# Designing a minibinder for a bacterial Hpt domain

Target, an Hpt domain-containing protein from a Bdellovibrionales bacterium: MNFDDMMKELRTEYLDSLPAKLRDLEKSLSQEDVDCLREDFHKLKGTGKTYGFPEISELGEVVERLLIQKPHSYAEVIPNAIGILRDIHRERSASRDFDLSEDGRFRSIRSLNL

Starting binder, 65 residues: SEKEKIKEQKEKLKEIKELIKKLGVKDEKKYLDLANDGIAVDDLEHLEFIYRHLKRFYDKEKAKQ

The predicted pose of the binder on its target:
């Protein structure tokens, strides 16, 4: 096994882990646990690009920043972010790219900084 | 606790380093850099992914002996 072969296996496992991460995010949302939500998006920011999903890192960065600066916005932000992550999982599982910049939910999340 | 979380991450990183050494991989630095990213982002799950794949490979190689 070489490094590139390991990274292919890790990429697949990371992608396949997203449904469980989404369930954890939904639980944290229902518990109104904003600190846990922020930590989860911090981890998504730090890991997405490493595993080959730069759109996950970009989403994580924007959401983490909003939860730091405007934590009360979580109830509006997190349902949109979960929907985006679910669609990223679907598209990437089918070997298609995902264009985060053209997603209306992402534009809505970014508008909260304005 | 935060101290227990940091301890678990350091212990997992140590286990990863030991497996990398036992396997004798060619590009050791690339494996170590990947593991250190997990420490940098405070993500034990990242370290567990790496450990699990290396452990599986090690067990397969040991079973051939």
């Amino acid at each position: 096994m070489n490094f590139d072969d390991m990274m292919k296996e890790l990429r697949t496992e990371y992608l396949d882990s997203l449904p469980a991460k989404l369930r954890d995010l939904e639980k944290s949302l229902s518990q109104e646990d904003v600190d846990c939500l922020r930590e989860d998006f911090h981890k998504l920011k730090g890991t997405g690009k490493t595993y080959g999903f730069p759109e996950i890192s970009e989403l994580g960065e924007v959401v983490e920043r909003l939860l730091i600066q405007k934590p009360h916005s979580y109830a509006e932000v997190i349902p949109n972010a979960i929907g985006i992550l679910r669609d990223i999982h679907r598209e990437r599982s089918a070997s298609r790219d995902f264009d985060l910049s053209e997603d209306g939910r992402f534009r809505s999340i970014r508008s909260l900084n304005l | 606790s935060e101290k227990e979380k940091i301890k678990e991450q350091k212990e997992k990183l140590k286990e990863i380093k030991e497996l990398i050494k036992k396997l004798g991989v060619k590009d050791e630095k690339k494996y170590l850099d990947l593991a250190n990213d997990g420490i940098a982002v405070d993500d034990l799950e990242h370290l567990e992914f790496i450990y699990r794949h290396l452990k599986r490979f090690y067990d397969k190689e040991k079973a051939k002996q």

The site is largely helical. The target's Met1, Phe3, Met6, Met7 and Leu10 form a hydrophobic patch, Glu9, Glu13 and Lys21 supply charges, and a further stretch presents Lys43, Gly46, Thr47, Thr50 and Tyr51. The binder meets them with helices 2 and 3 and the loop between.

All structures and binding effects here are model predictions, and experiments might show otherwise. Each trial is compared with the working design, the best so far. Residues belong to the binder unless marked as the target's.

## The faces of helices 2 and 3

Trial 1. What does K30M do in helix 2?

Prediction: The modelled interaction gets much weaker. Lys30 lies against target Phe3, and with methionine the binder has no reliable placement. Methionine ought to suit an aromatic neighbor, so the contacts leave this unexplained, though lysine's charge may matter.

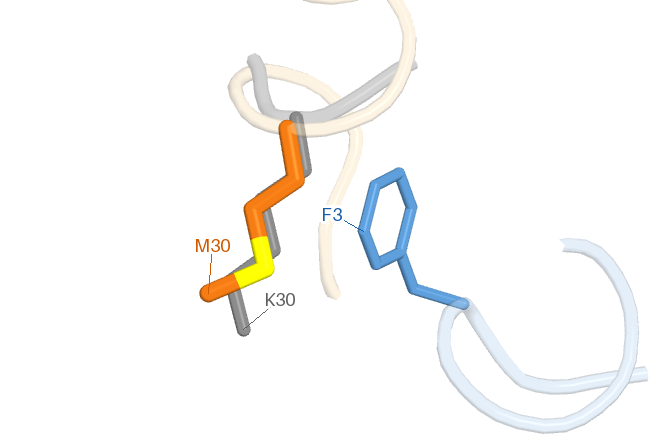
K30M beside target Phe3, with the old side chain gray, the new one orange and target residues blue. Only one of the repeated predictions is pictured each time, with dashes for its possible hydrogen bonds; the text goes by what most predictions agree on, which may be fewer bonds.

Trial 2. How does H46E fare in helix 3?

Prediction: Predicted affinity decreases sharply. His46 rests on target Tyr51 and hydrogen bonds to it, whereas the glutamate variant cannot be docked with confidence. A flexible, negative side chain is probably a poor substitute for a polar ring.

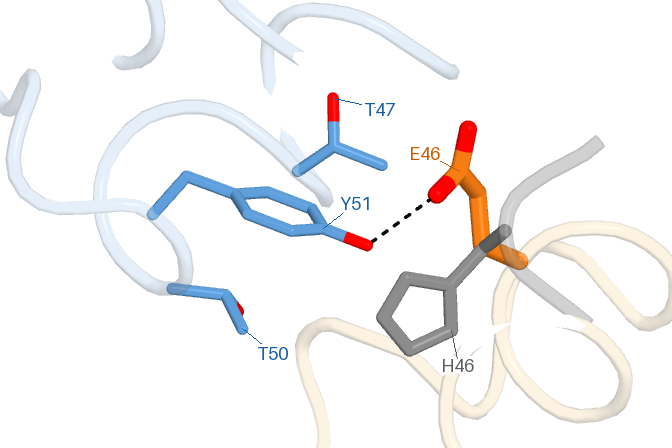
H46E with target Thr47, Thr50 and Tyr51.

Trial 3. What follows from Y31L with D37Y?

Prediction: The pair is expected to hurt badly. Tyr31 covers target Phe3 and Met6 and hydrogen bonds to that phenylalanine's backbone, while Asp37 only grazes target Thr50. The variant's position is uncertain. Leucine cannot make the hydrogen bond, a plausible cause, but either edit could contribute.

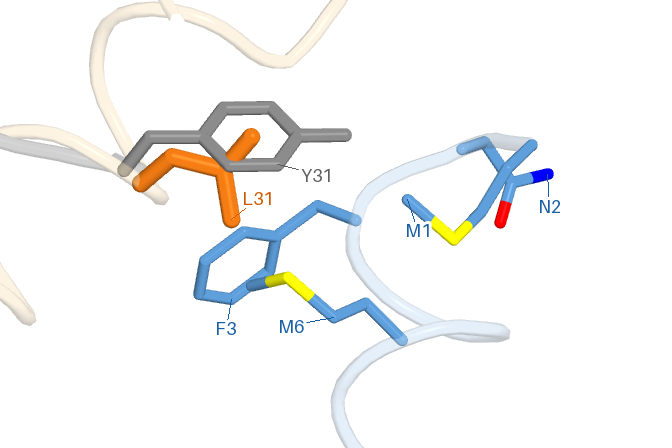
Y31L, overlaid on the working design's pose, with target Met1, Asn2, Phe3 and Met6.

Trial 4. How do E45T and F57Y affect helix 3?

Prediction: The modelled interaction gets weaker. Short, neutral Thr45 gives up Glu45's salt bridge to target Lys21. Tyr57 keeps the phenylalanine's contact with target Met1 and adds a hydrogen bond to its backbone. The lost bridge may outweigh that gain and the new salt bridges elsewhere.

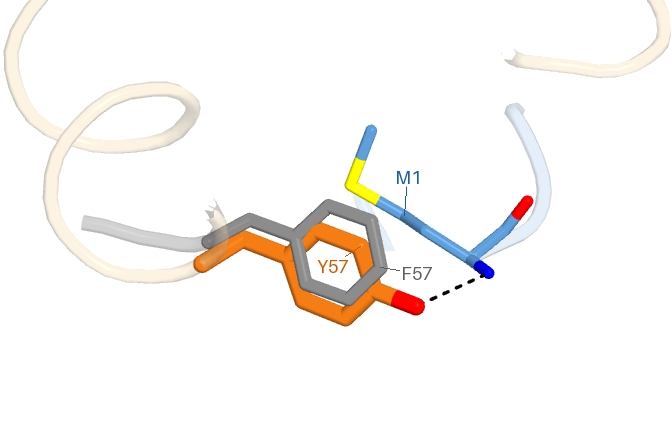
F57Y beside target Met1.

Trial 5. What happens with K30Y and R52H?

Prediction: Together they are predicted to be harmful. Lys30 normally touches target Phe3 and Arg52 pairs with target Glu13, but this variant yields no dependable complex. The edits cannot be separated, although trial 1 makes position 30 a suspect.

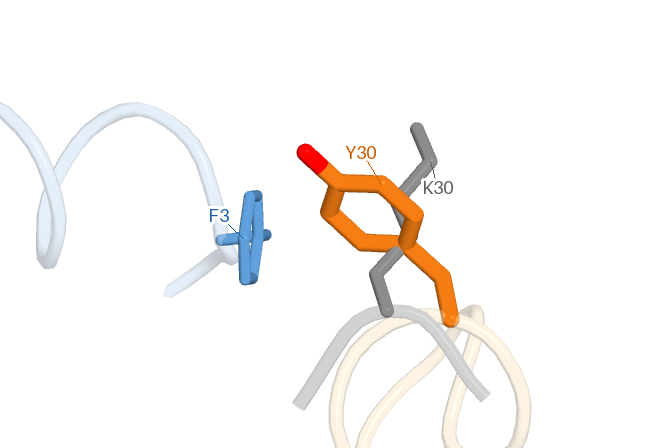
K30Y, overlaid on the working design's pose, near target Phe3.

Trial 6. What is the effect of F49R in helix 3?

Prediction: Predicted affinity increases, and F49R enters the working design. Phe49 lies against target Glu13, Tyr14 and Tyr51. Arginine leaves target Tyr14 but reaches target Leu10, forms a salt bridge with target Glu13 and hydrogen bonds to target Tyr51. Its long stem and charged tip seem to suit this mixed surface, despite the like charge of target Lys21 nearby.

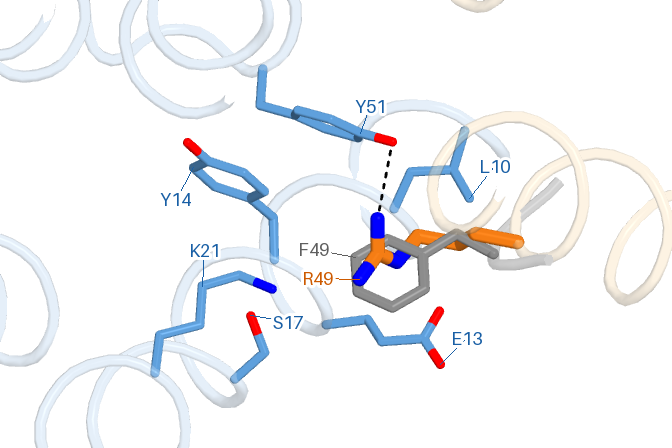
F49R among target Leu10, Glu13, Tyr14, Ser17, Lys21 and Tyr51.

Trial 7. How do Q9L, in helix 1, and R52K fare?

Prediction: They are expected to help, and both are kept. Position 9 makes no lasting target contact either way, and Lys52 only brushes target Glu13, where arginine had a salt bridge. Elsewhere, Asp37 gains a hydrogen bond to target Thr50, and Val41 meets target His42 and Lys43. The benefit may be indirect, since the edited residues' own contacts do not explain it.

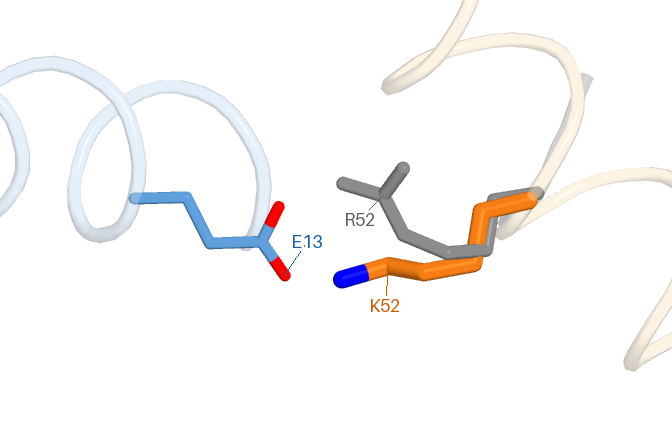
R52K beside target Glu13.

## The connecting loop and its flanking helices

Trial 8. What comes of Y31F with the loop edit D43L?

Prediction: The modelled interaction becomes far weaker. Phe31 still covers target Phe3 and Met6 but, lacking a hydroxyl, loses the backbone hydrogen bond, and it also leaves target Met1. Leu43 keeps Asp43's contact with target Lys43 but not with target Thr47, and Arg49 loosens too. Alongside trial 3, this suggests that the hydroxyl matters, though neither trial isolates it.

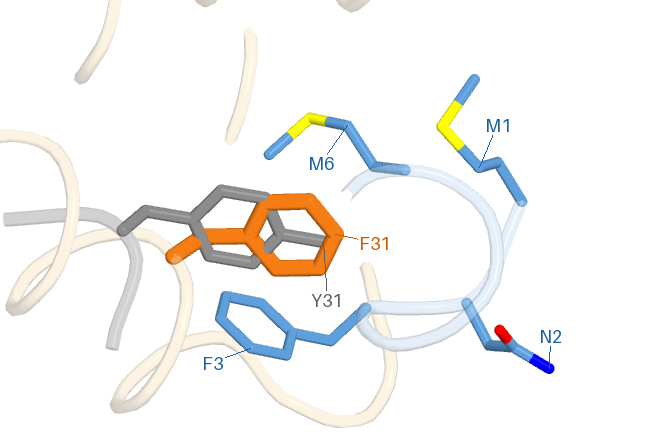
Y31F with target Met1, Asn2, Phe3 and Met6.

Trial 9. What do D42Y and F57V do?

Prediction: Predicted affinity is about the same, and neither is kept. Position 42 only skims target Lys43 with either side chain, and valine touches target Met1 as phenylalanine does. Both positions appear tolerant.

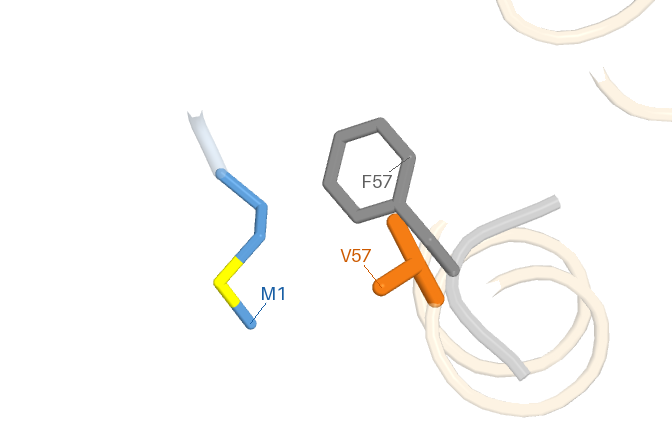
F57V beside target Met1.

Trial 10. How does the loop respond to V41Q and D43W?

Prediction: These edits are predicted to be very harmful. Gln41 gives up valine's packing with target His42 and Lys43 but hydrogen bonds to target Thr50 and the backbone of target Gly46. Trp43 shifts from target Lys43 toward target Thr50 and Tyr51. Meanwhile, Asp37 and Arg49 lose their hydrogen bonds to those two residues, so the larger side chains may displace useful contacts.

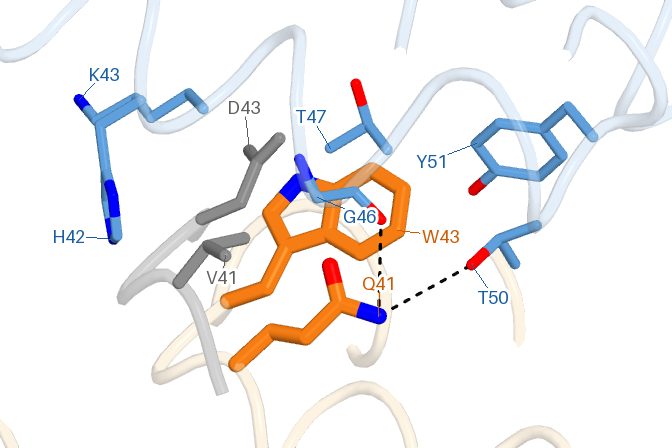
V41Q and D43W with target His42, Lys43, Gly46, Thr47, Thr50 and Tyr51.

Trial 11. What about D37K with D42G?

Prediction: The modelled interaction gets stronger, and both edits carry forward. Lys37 gives up aspartate's hydrogen bond to target Thr50, and position 42 stays peripheral. However, Val41's backbone now hydrogen bonds to target His42, and Arg49 packs against target Tyr14 and Tyr51. The loop may settle differently, but neither edit can be credited alone.

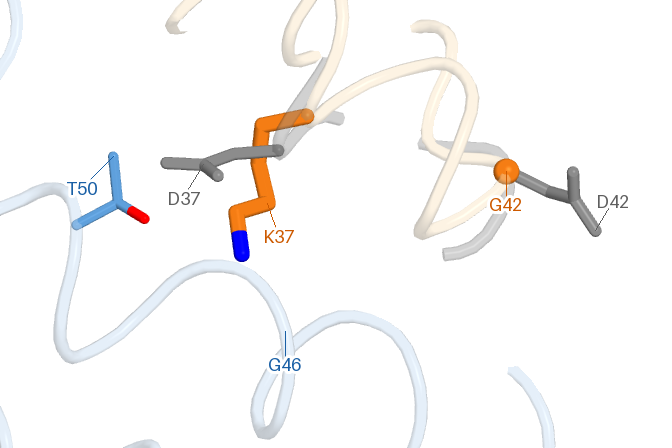
D37K and D42G with target Gly46 and Thr50.

Trial 12. What results from V41A and E45P?

Prediction: Predicted affinity decreases. Ala41 retains target Gly46 but loses valine's contacts with target His42 and Lys43. Pro45 removes the salt bridge to target Lys21 and may disturb helix 3, where Arg49 loses packing. As in trial 4, removing this acid accompanies a setback.

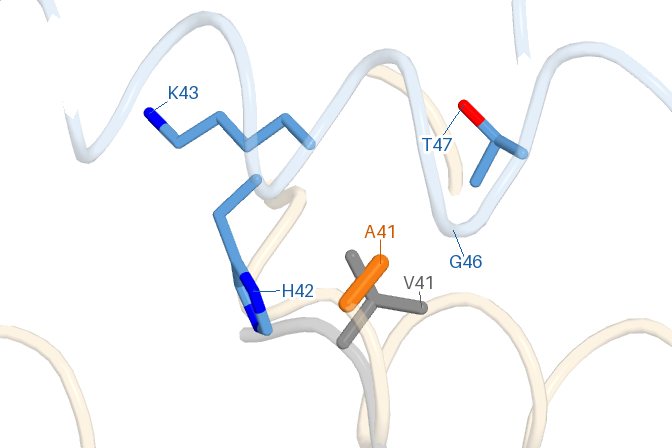
V41A with target His42, Lys43, Gly46 and Thr47.

## The hydrophobic patch and its rim

Trial 13. How do L34G and K52F fare?

Prediction: They are expected to hurt greatly. Leu34 packs against target Phe3 and Met7, which glycine cannot reach. Phe52 loses the salt bridge that Lys52 by now makes with target Glu13. Stripping a hydrophobic side chain from the patch is the likelier cause, and glycine also tends to destabilize helices.

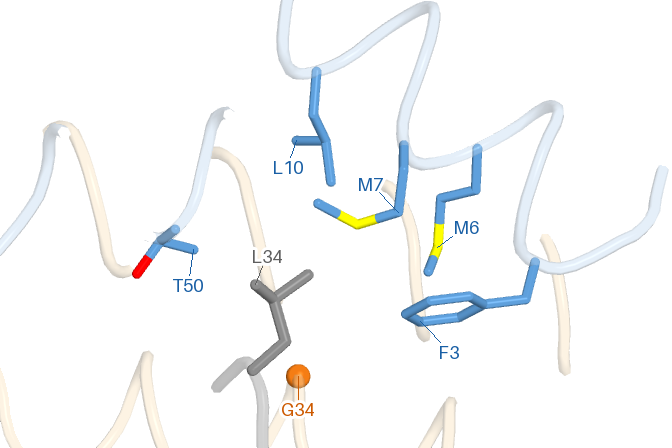
L34G with target Phe3, Met6, Met7, Leu10 and Thr50.

Trial 14. What does L34F do alone?

Prediction: It is predicted to be harmless but no better, so leucine stays. The ring keeps target Phe3 and Met7 and extends to target Met6, Leu10, Thr50 and Tyr51. His53, however, loses its contacts with target Glu9 and Glu13, perhaps cancelling the gain.

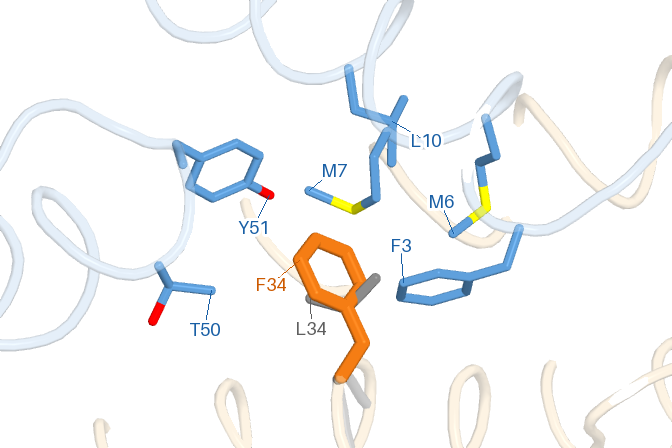
L34F among target Phe3, Met6, Met7, Leu10, Thr50 and Tyr51.

Trial 15. What follows from G42D and K60E?

Prediction: Predicted affinity increases, and the working design takes both, restoring Asp42. That residue still only grazes target Lys43, while position 60 goes from no steady contact to brushing target Met1. Elsewhere, Glu2 pairs with target Lys43, Leu34 reaches target Leu10 and Lys37 rests on target Thr50, although Val41 loses contacts. Any benefit from the added negative charge seems indirect.

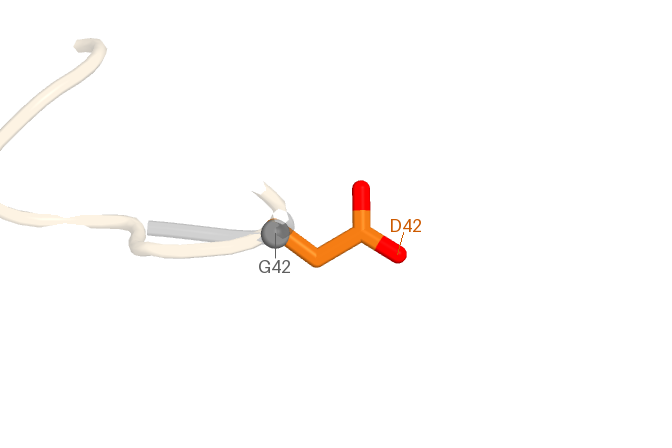
G42D, with no target residue close enough to be drawn.

## Along helix 3 and the loop

Trial 16. How do E45D and L54F compare with the working design?

Prediction: The modelled interaction is essentially unchanged, and neither is adopted. Asp45 preserves the salt bridge to target Lys21, and Phe54 contacts target Met6 as leucine does. Chemical character appears to matter more than exact size here.

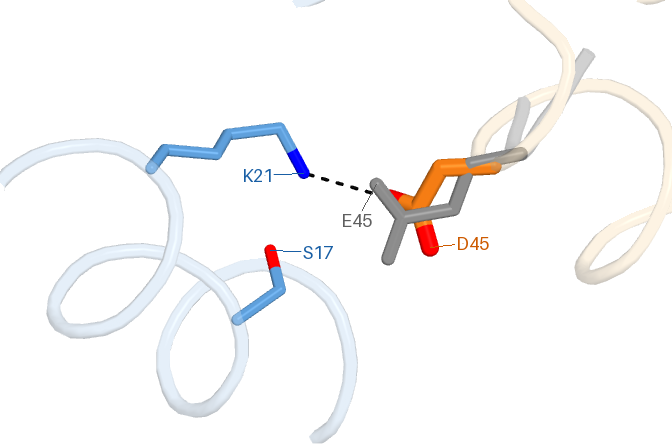
E45D with target Ser17 and Lys21.

Trial 17. What is the effect of H46F?

Prediction: Predicted affinity decreases steeply. Phenylalanine keeps histidine's packing with target Thr50 and Tyr51, but loses target Thr47 and the hydrogen bond to target Tyr51. Together with trial 2, this suggests that the position needs both a compact ring and hydrogen bonding.

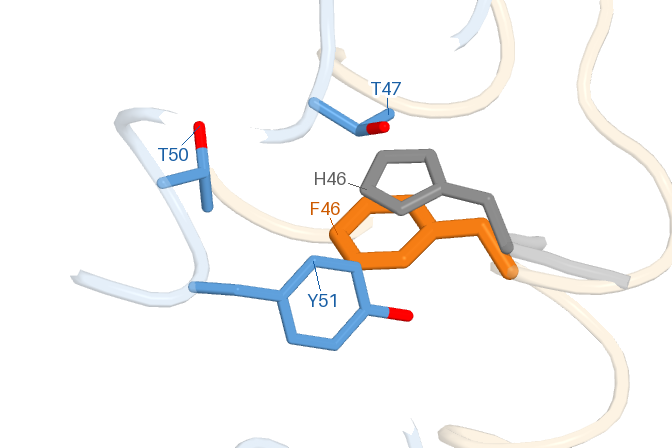
H46F with target Thr47, Thr50 and Tyr51.

Trial 18. What does K52H do?

Prediction: It is expected to make little difference, and lysine stays. Histidine drops the salt bridge to target Glu13, which Arg49 and His53 also engage, so the bridge may be redundant. This points further toward K30Y in trial 5, although the background differs.

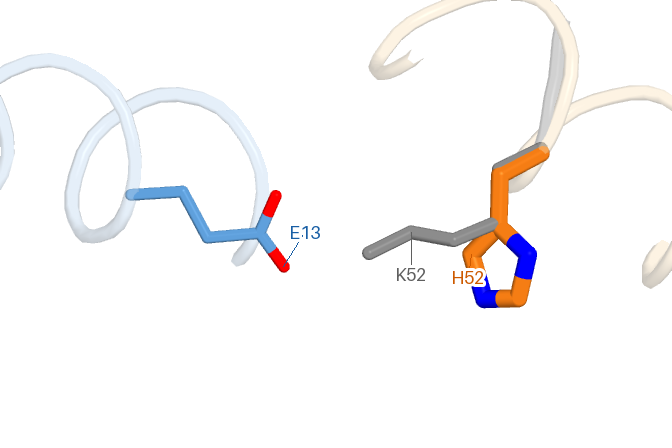
K52H near target Glu13.

Trial 19. What happens with V41L and H53N?

Prediction: The modelled interaction gets weaker. Asn53 reproduces histidine's packing with target Met6 and Leu10 and its hydrogen bond to target Glu13. Leu41 keeps target Gly46 but trades target Thr47 for target His42, while Glu2, Leu34 and His46 lose contacts. The larger loop residue may shift the fit, though H53N cannot be excluded.

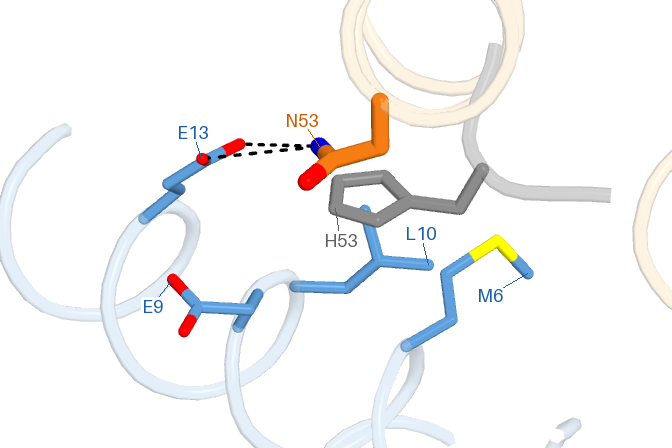
H53N with target Met6, Glu9, Leu10 and Glu13.

## What the target asks of a binder

The best design comes from trial 15 and carries Q9L, D37K, F49R, R52K and K60E. Its interface is modelled with confidence, and its predicted binding is far stronger than the starting binder's.

Final binder: SEKEKIKELKEKLKEIKELIKKLGVKDEKKYLDLANKGIAVDDLEHLERIYKHLKRFYDEEKAKQ

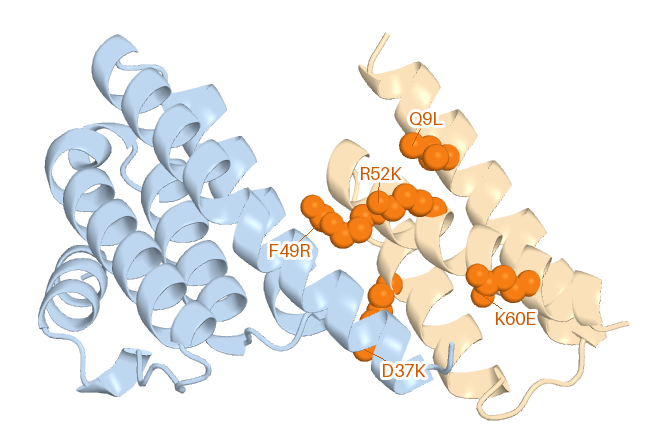
The final complex, with the target pale blue, the binder pale orange and side chains that differ from the start shown as orange spheres.

At the target's hydrophobic patch, the predictions favor Lys30, Tyr31 with its hydroxyl, and a substantial hydrophobic residue at 34, either leucine or phenylalanine. Around target Tyr51 and Glu13, they favor His46 and Arg49, which combine packing with polar contacts. These two preferences and Lys30 have the support of single edits. Paired edits suggest keeping an acid at 45 opposite target Lys21, and Val41 and Asp43 in the loop. Positions 42, 52, 54 and 57 appear more forgiving.

The predictions argue against replacing Lys30 or His46, shrinking position 34 to glycine, or putting bulky hydrophobic residues at 43. They favor preserving the polar contacts around the patch over simply adding hydrophobic surface.